Researcher: The target is a co-chaperone protein HscB homolog from Gammaproteobacteria: MNYFELFGLPEQFALDTQTLSDTYRQLQMQFHPDKFASRPERERLQAVQRAAQINDAFTTLKQPLARAEYLLSLHGTDIRAEQQTLKDPLFLMQQMEWREQLEAIPGADDVFGAILAFDRELAQVSAELFGELERQLDTGQWDAAADAVRKLKFMTKLHAELERLEDAQQEL

The starting antibody Fv, numbered sequentially along each chain, is: VH: EVQLVQSGAEVKKPGASVKVSCKASGYTNKLLPVYWVRQAPGQGLEWIGEINPKDGETNFNEKFKSRATLTVDTSTSTAYLELSSLRSEDTAVYYCARRRLSFYWGQGTLVTVSS VL: DIQMTQSPSSLSASVGDRVTITCKASQNIDMILAWFQQKPGKAPKGLIYSAMYLQSGVPSRFSGSGSGTDFTLTISSLQPEDFATYYCQQTESTPYTFGQGTKVEIK

Structure prediction before any mutation:
Amino acid sequence: MNYFELFGLPEQFALDTQTLSDTYRQLQMQFHPDKFASRPERERLQAVQRAAQINDAFTTLKQPLARAEYLLSLHGTDIRAEQQTLKDPLFLMQQMEWREQLEAIPGADDVFGAILAFDRELAQVSAELFGELERQLDTGQWDAAADAVRKLKFMTKLHAELERLEDAQQEL
Amino acid sequence: EVQLVQSGAEVKKPGASVKVSCKASGYTNKLLPVYWVRQAPGQGLEWIGEINPKDGETNFNEKFKSRATLTVDTSTSTAYLELSSLRSEDTAVYYCARRRLSFYWGQGTLVTVSS
Amino acid sequence: DIQMTQSPSSLSASVGDRVTITCKASQNIDMILAWFQQKPGKAPKGLIYSAMYLQSGVPSRFSGSGSGTDFTLTISSLQPEDFATYYCQQTESTPYTFGQGTKVEIK
Repeated sequence: MNYFELFGLPEQFALDTQTLSDTYRQLQMQFHPDKFASRPERERLQAVQRAAQINDAFTTLKQPLARAEYLLSLHGTDIRAEQQTLKDPLFLMQQMEWREQLEAIPGADDVFGAILAFDRELAQVSAELFGELERQLDTGQWDAAADAVRKLKFMTKLHAELERLEDAQQEL
Repeated sequence: EVQLVQSGAEVKKPGASVKVSCKASGYTNKLLPVYWVRQAPGQGLEWIGEINPKDGETNFNEKFKSRATLTVDTSTSTAYLELSSLRSEDTAVYYCARRRLSFYWGQGTLVTVSS
Repeated sequence: DIQMTQSPSSLSASVGDRVTITCKASQNIDMILAWFQQKPGKAPKGLIYSAMYLQSGVPSRFSGSGSGTDFTLTISSLQPEDFATYYCQQTESTPYTFGQGTKVEIK
């Protein structure tokens, strides 16, 4: 039984976050270990294991990147076992351009304006990548979806660098 | 560290104007873009508008555009919101906030409009 | 104007519970969404920017996720100081609109 089956959800990237949260609350009430306190030890252990399974499923399904990685794993694709570099040379060039833009921000005429503009560009690109990821997962393009996940992980790292840069500017 | 310090509470009559100040404290000569938000008693947050101190450009919520004026005095690192033709429904706490990656807020200014 | 709808409007929870608050935009806002905490009589405090990035100084028990129209704020282990009202806000297009708020009460 996979996490989607556990929650009674279709196996796809898109999901309704309200439905996910409501189902999690229902499952937690149904299988809470305290409801089994007077049961034989075997049944109490099974309840603890079931509660842990419900929590793991919720944690994975509520996070879009974790959800995508999980979907890929159900279809035999492990993004962590891939080559050292992405296979998309245009994106690798874009990575270099973004790092150069980030490094140039401290010298900009309007540093905080440049930070905001860069953040908005990264947010727009990330949203496009999530849209591509959804389509690729829904149509079984597992290798392309794995690349989309790797690109989104890079976007997360770049946002962390932008935040550190902003913090450093405020100290000046 | 940047702190936003706002002017004190005000009591006004309907039809009057109010001018709320927001001074960046502990900040060098760079004044961050500022936006203004209000909160009526027991209500949620409502965005009024924003000003970029670099060029003085403003954007407004259409609801306030005819009555609100946003200005900046870069020499004192102070932003101002002026709201004219006050009505009783303008009674609210008025906040200034920094608009960047991180959001930092002033302490708020209570404006009470009563006859 | 982009409408932001939060759910639930209020909730009660115990210290240590996992709390989930949702925010739905009336149209695509990419990931241009922020979360704020407001305690009674206090100014709002920034928690999350760009849907998922924790603002500096905010405890790691807070997290955000989502893109497009559906967004979530999660408090992994609720603490007594987390009693507050939580707001989402989109800054994709003017007017920058807020959700109606979610009041979190601790039992």

Modeller: All the structures and binding effects here come from computer prediction, not laboratory measurement.

Researcher: The first round combines light-chain Ser50 to Trp and Thr91 to Asp. What happens?

Modeller: Predicted affinity decreases, and the placement of the antibody becomes uncertain. In the parent sequence, Ser50 hydrogen-bonds to target Asp119, and the Thr91 backbone to target Arg120. A bulky Trp may not fit there, but the two edits cannot be judged separately. Neither is kept.

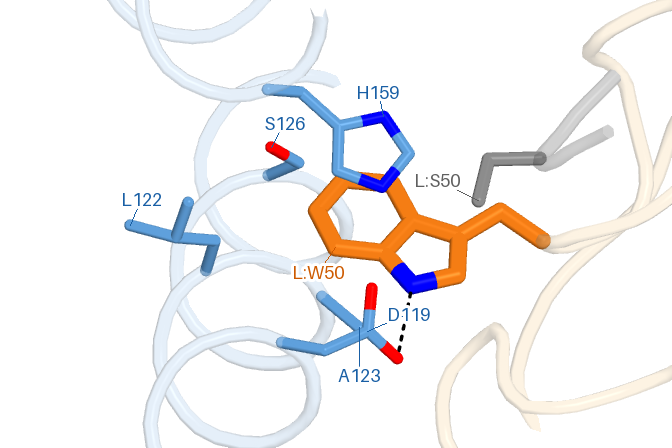
Light-chain Ser50 to Trp near target Asp119, Ala123 and His159, with the old side chain gray, the new one orange and the target blue. Here and below, any dashes link polar atoms that lie close in one sampled model; the text goes by what most predictions agree on, which may be fewer bonds.

Researcher: What about light-chain Glu92 to Tyr?

Modeller: Predicted affinity increases, so Tyr92 joins the parent sequence. Glu92 makes a salt bridge and a backbone hydrogen bond with target Arg120, and Tyr keeps only the backbone bond. The salt bridge seems dispensable, though the contacts do not explain the gain.

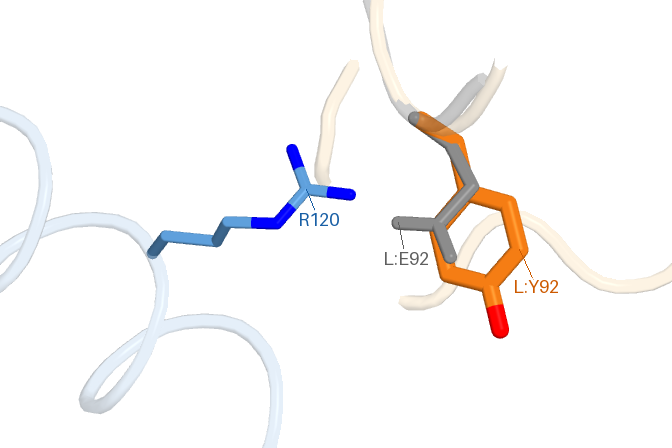
Light-chain Glu92 to Tyr beside target Arg120.

Researcher: And light-chain Asp30 to Tyr?

Modeller: This brings a large increase in predicted affinity and is carried forward. Both residues lie against target Gln124 and Ala127, but a ring probably covers that helical surface better than a small charged group. Light-chain Met31 also gains contact with target Ala123, and light-chain Tyr92 settles against target Arg120.

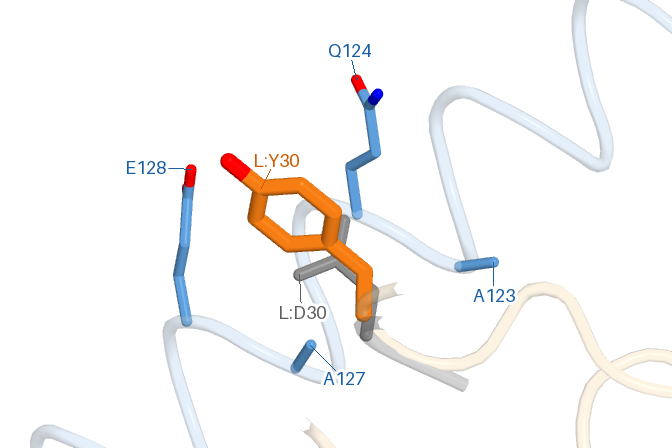
Light-chain Asp30 to Tyr near target Gln124, Ala127 and Glu128.

Researcher: Next door, light-chain Met31 to Phe?

Modeller: Predicted affinity decreases sharply, with no reliable binding position. Met31 nestles among target Ala123, Ser126, Ala127 and Phe130. Its flexible chain may follow that surface in a way a rigid ring cannot, so Met stays.

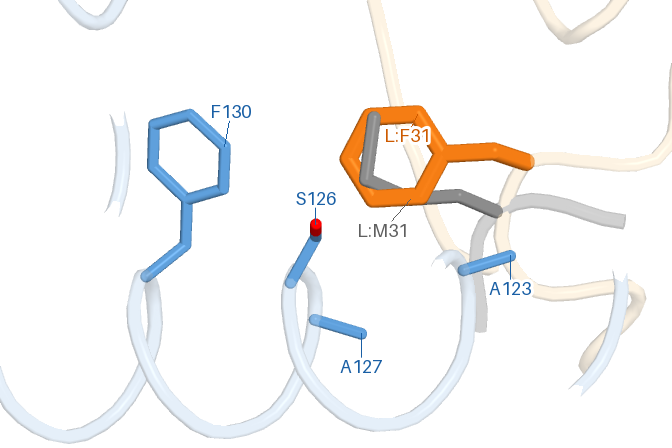
Light-chain Met31 to Phe among target Ala123, Ser126, Ala127 and Phe130.

Researcher: How does light-chain Ser50 to Ala fare?

Modeller: There is a large decrease in predicted affinity, and the complex cannot be placed with confidence. Ala lacks only the hydroxyl that bonds to target Asp119, which suggests that this bond matters and that being small is not enough. Ser stays.

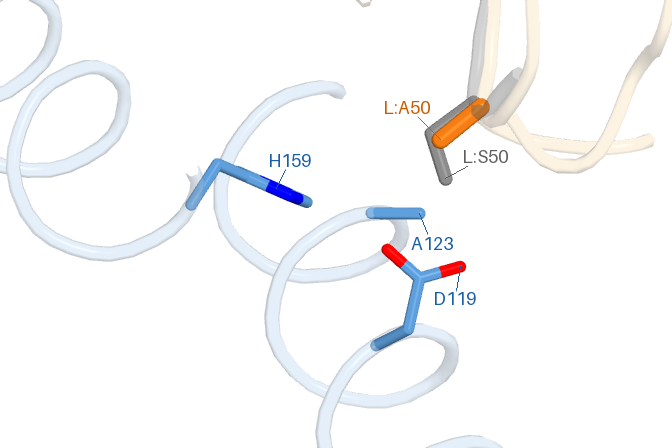
Light-chain Ser50 to Ala, overlaid on the parent's pose near target Asp119.

Researcher: Light-chain Ile32 to Leu?

Modeller: Predicted affinity increases, and Leu32 is adopted. Ile rests on target Arg120, while Leu also reaches target Ala123. Moving the branch farther from the backbone seems to improve the fit, even though light-chain Tyr92 loses its side-chain contact with Arg120.

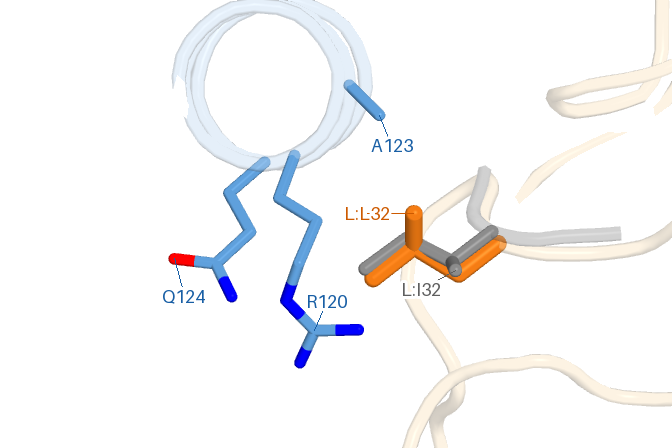
Light-chain Ile32 to Leu near target Arg120, Ala123 and Gln124.

Researcher: What does light-chain Tyr30 to Lys do?

Modeller: It decreases predicted affinity greatly. Tyr covers target Gln124 and Ala127, whereas Lys finds no lasting partner, and light-chain Ser67 also leaves Ala127. With both Asp and Lys trailing Tyr, this spot appears to prefer a broad, uncharged side chain. Tyr remains.

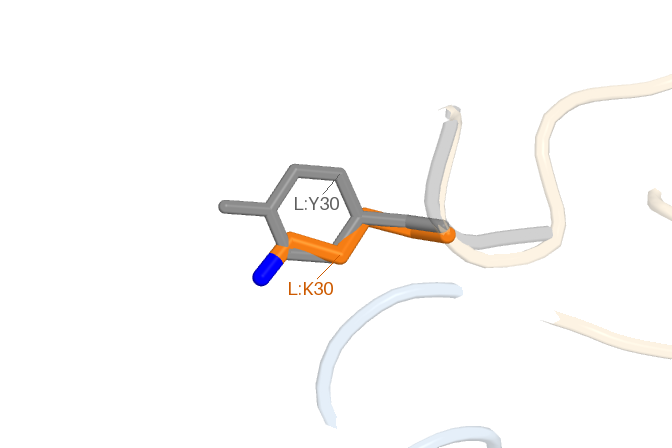
Light-chain Tyr30 to Lys, with the parent overlaid on the variant's pose.

Researcher: And light-chain Tyr53 to Ser?

Modeller: Predicted affinity decreases steeply, so the edit is dropped. The Tyr ring lies against target His159, and Ser trades that contact for a hydrogen bond to the same residue. The bond apparently cannot replace the surface the ring covers.

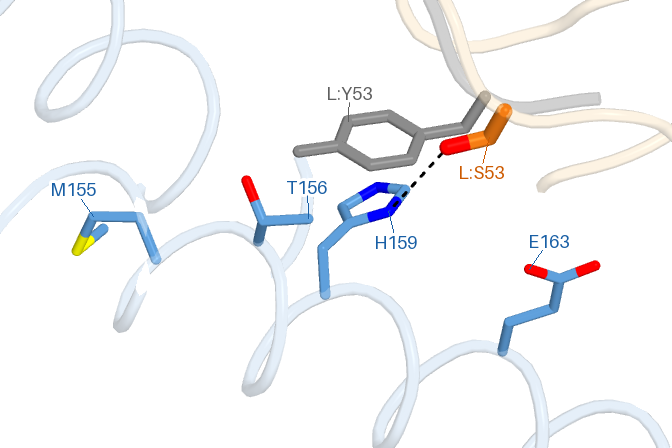
Light-chain Tyr53 to Ser near target Thr156, His159 and Glu163.

Researcher: On the other chain, heavy-chain Thr28 to Trp?

Modeller: A decrease in predicted affinity leaves the parent sequence unchanged. Thr28 only grazes target Leu172, and Trp makes no stable contact. Meanwhile heavy-chain Lys54 leaves target Asp110 and light-chain Tyr49 leaves target Glu163, so the extra bulk may shift the antibody.

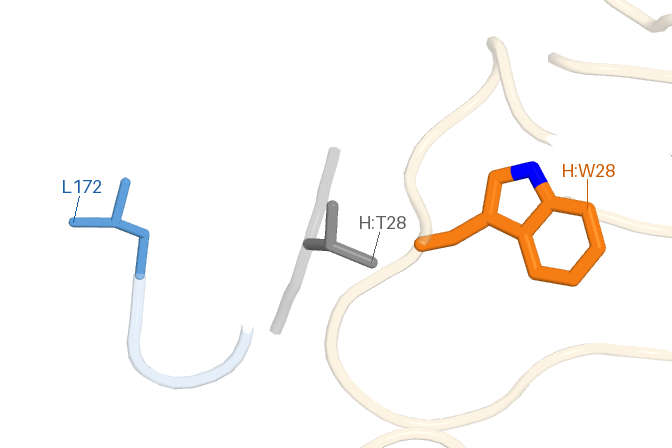
Heavy-chain Thr28 to Trp near target Leu172.

Researcher: Suppose heavy-chain Thr28 to Leu is paired with light-chain Ser50 to Ile?

Modeller: Predicted affinity decreases heavily, and the binding arrangement is in doubt. Thr28 has just its glancing contact with target Leu172 to lose, while Ile50 cannot hydrogen-bond to target Asp119. That makes Ile the likelier cause, though this round cannot separate them. Both are discarded.

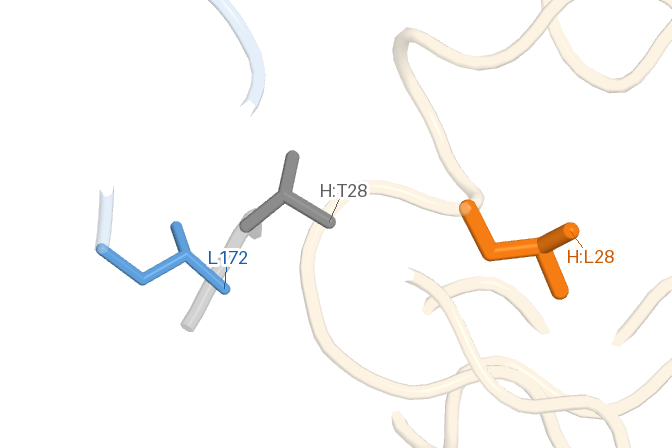
Heavy-chain Thr28 to Leu, overlaid on the parent's pose near target Leu172.

Researcher: What follows from heavy-chain Leu101 to Ile?

Modeller: A large decrease in predicted affinity, so Leu is retained. From the third heavy-chain binding loop, both residues touch target Ile115, Asp119, Leu162, Glu163 and Glu166, but Ile loses the backbone hydrogen bond to Glu166. Branching close to the backbone may nudge the loop out of bonding position.

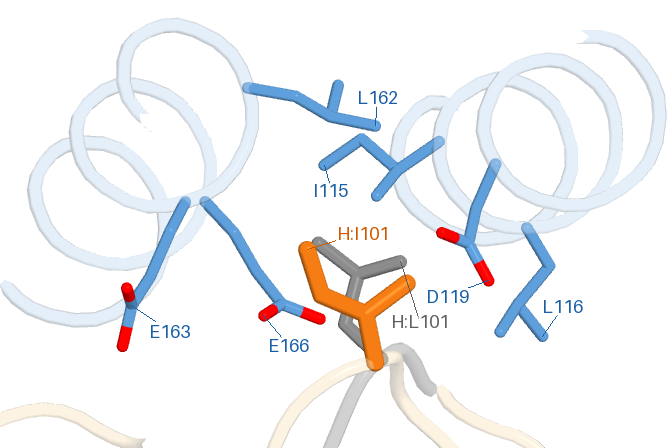
Heavy-chain Leu101 to Ile among target Ile115, Asp119, Leu162 and Glu166.

Researcher: Light-chain Tyr53 to Asn?

Modeller: Predicted affinity decreases, and Tyr stays. Asn hydrogen-bonds to target His159 and, unlike Ser, also keeps resting against it. That may be why it costs less than Ser, although the full ring still seems the best partner.

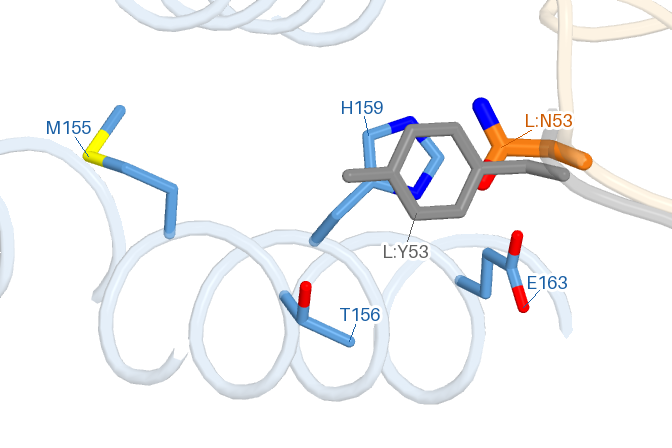
Light-chain Tyr53 to Asn near target Thr156, His159 and Glu163.

Researcher: How about heavy-chain Pro33 to Leu together with Arg100 to Ser?

Modeller: Predicted affinity increases, and both enter the parent sequence. Pro33 has no consistent contact, whereas Leu meets target Leu116, a natural hydrophobic partner. Arg100 touches target Phe112 and forms a salt bridge and hydrogen bond with target Glu166; Ser merely brushes Leu116 and Glu166. Heavy-chain Lys30 gains hydrogen bonds to the backbone of target Gln169 and Leu172, and heavy-chain Tyr27 reaches target Glu171. Neither edit can be credited alone.

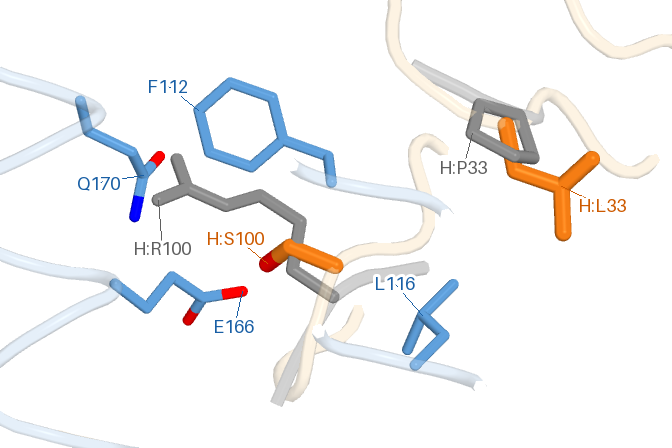
Heavy-chain Pro33 to Leu and Arg100 to Ser near target Phe112, Leu116, Glu166 and Gln170.

Researcher: And light-chain Ser50 to Ile by itself?

Modeller: The decrease in predicted affinity is large, with no dependable placement, and Ser is kept. Ile could therefore account for the earlier paired result. Like Ala, it leaves target Asp119 without a hydroxyl partner.

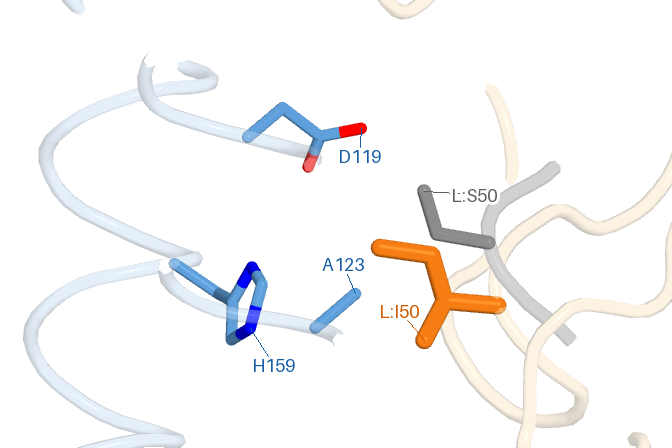
Light-chain Ser50 to Ile near target Asp119, Ala123 and His159.

Researcher: Heavy-chain Leu101 to Pro?

Modeller: Predicted affinity decreases a great deal, so Leu stays. Pro still touches target Ile115 and Asp119 but loses Leu162, Glu163 and Glu166. It has no backbone NH to donate, and the backbone bond to Glu166 disappears, as it does with Ile. A new bond from heavy-chain Ser102 to Glu166 apparently does not compensate.

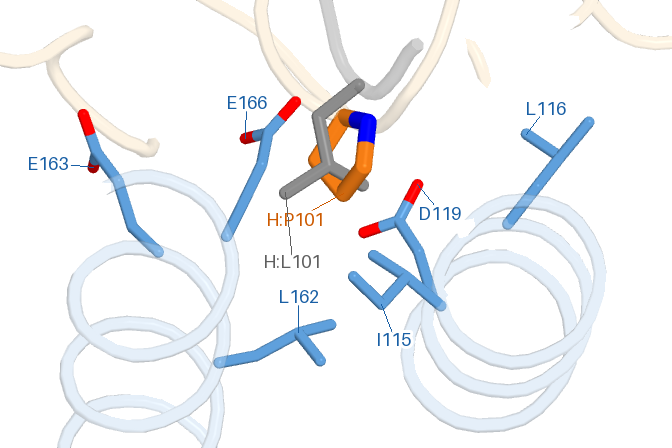
Heavy-chain Leu101 to Pro among target Ile115, Asp119, Leu162 and Glu166.

Researcher: What about heavy-chain Leu32 to Ile?

Modeller: Predicted affinity is essentially unchanged, and the parent sequence keeps Leu. Both rest against target Phe112, which seems to accept either hydrophobic shape. Heavy-chain Tyr27 loses contact with target Glu171 at no evident cost.

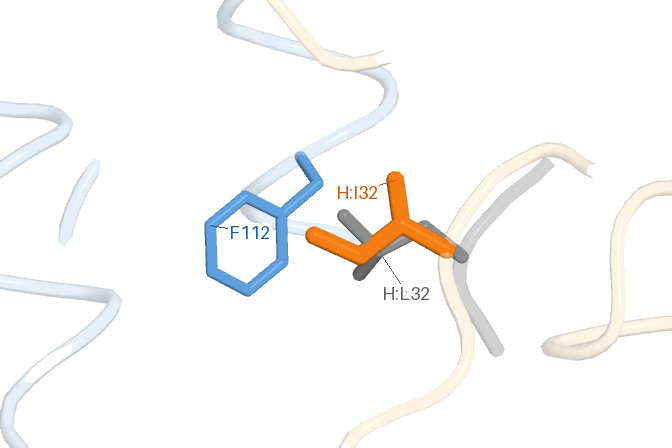
Heavy-chain Leu32 to Ile beside target Phe112.

Researcher: And light-chain Met31 to Val?

Modeller: Predicted affinity decreases strongly, and Met is retained. Val keeps target Phe130 but loses Ala123, Ser126 and Ala127, and heavy-chain Lys30 loses its bonds to the target's tail. Taken with the Phe result, this suggests the site needs both length and flexibility.

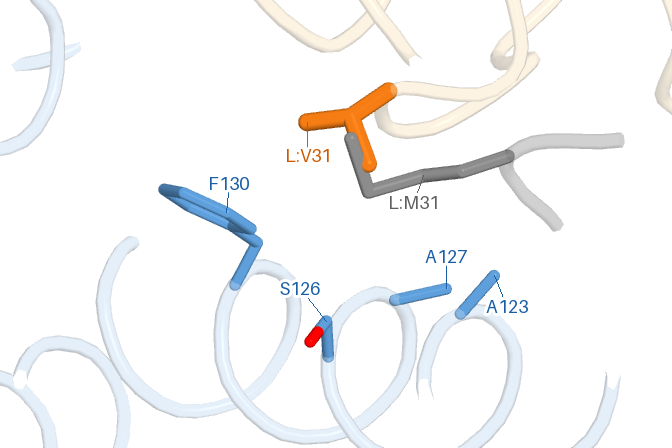
Light-chain Met31 to Val among target Ala123, Ser126, Ala127 and Phe130.

Researcher: Which design comes out best overall?

Modeller: The one carrying light-chain Asp30 to Tyr, Ile32 to Leu and Glu92 to Tyr, with heavy-chain Pro33 to Leu and Arg100 to Ser. Its predicted affinity is far above the start, and its interface is modelled with confidence.

Its sequence is: VH: EVQLVQSGAEVKKPGASVKVSCKASGYTNKLLLVYWVRQAPGQGLEWIGEINPKDGETNFNEKFKSRATLTVDTSTSTAYLELSSLRSEDTAVYYCARRSLSFYWGQGTLVTVSS VL: DIQMTQSPSSLSASVGDRVTITCKASQNIYMLLAWFQQKPGKAPKGLIYSAMYLQSGVPSRFSGSGSGTDFTLTISSLQPEDFATYYCQQTYSTPYTFGQGTKVEIK

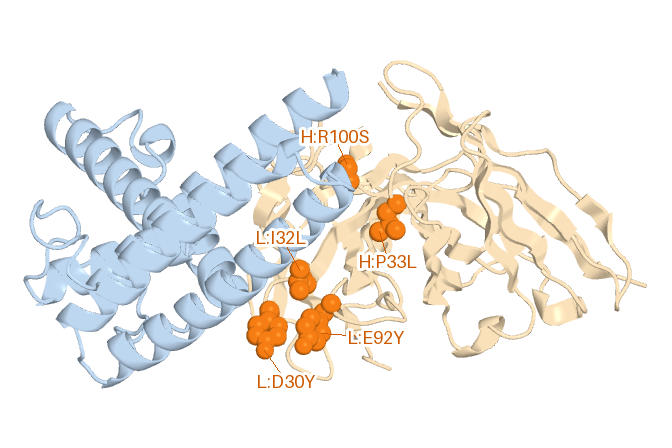
The final complex, with the target pale blue, the antibody pale orange and the changed side chains as orange spheres.

Researcher: What does this target want from a binder?

Modeller: The predictions favor close-fitting, mostly uncharged side chains along its helices, held by well-placed hydrogen bonds. In the light chain, that means Tyr30 over target Gln124 and Ala127, flexible Met31 between target Ala123 and Phe130, and Leu32 against target Arg120 and Ala123. Ser50 supplies a hydroxyl to target Asp119, and Tyr53 a ring against target His159.

In the heavy chain, they favor Leu101 between target Ile115 and Leu162, with its backbone bonded to target Glu166. Leu or Ile at position 32 suits target Phe112, while Leu33 against target Leu116 is supported only together with Ser100.

They disfavor charge at light-chain 30, rigid or short replacements at light-chain 31, loss of the hydroxyl at light-chain 50, small polar residues at light-chain 53, Trp at heavy-chain 28, and Ile or Pro at heavy-chain 101. Salt bridges to target Arg120 and Glu166 appear expendable, since predicted affinity increases in the rounds that remove them.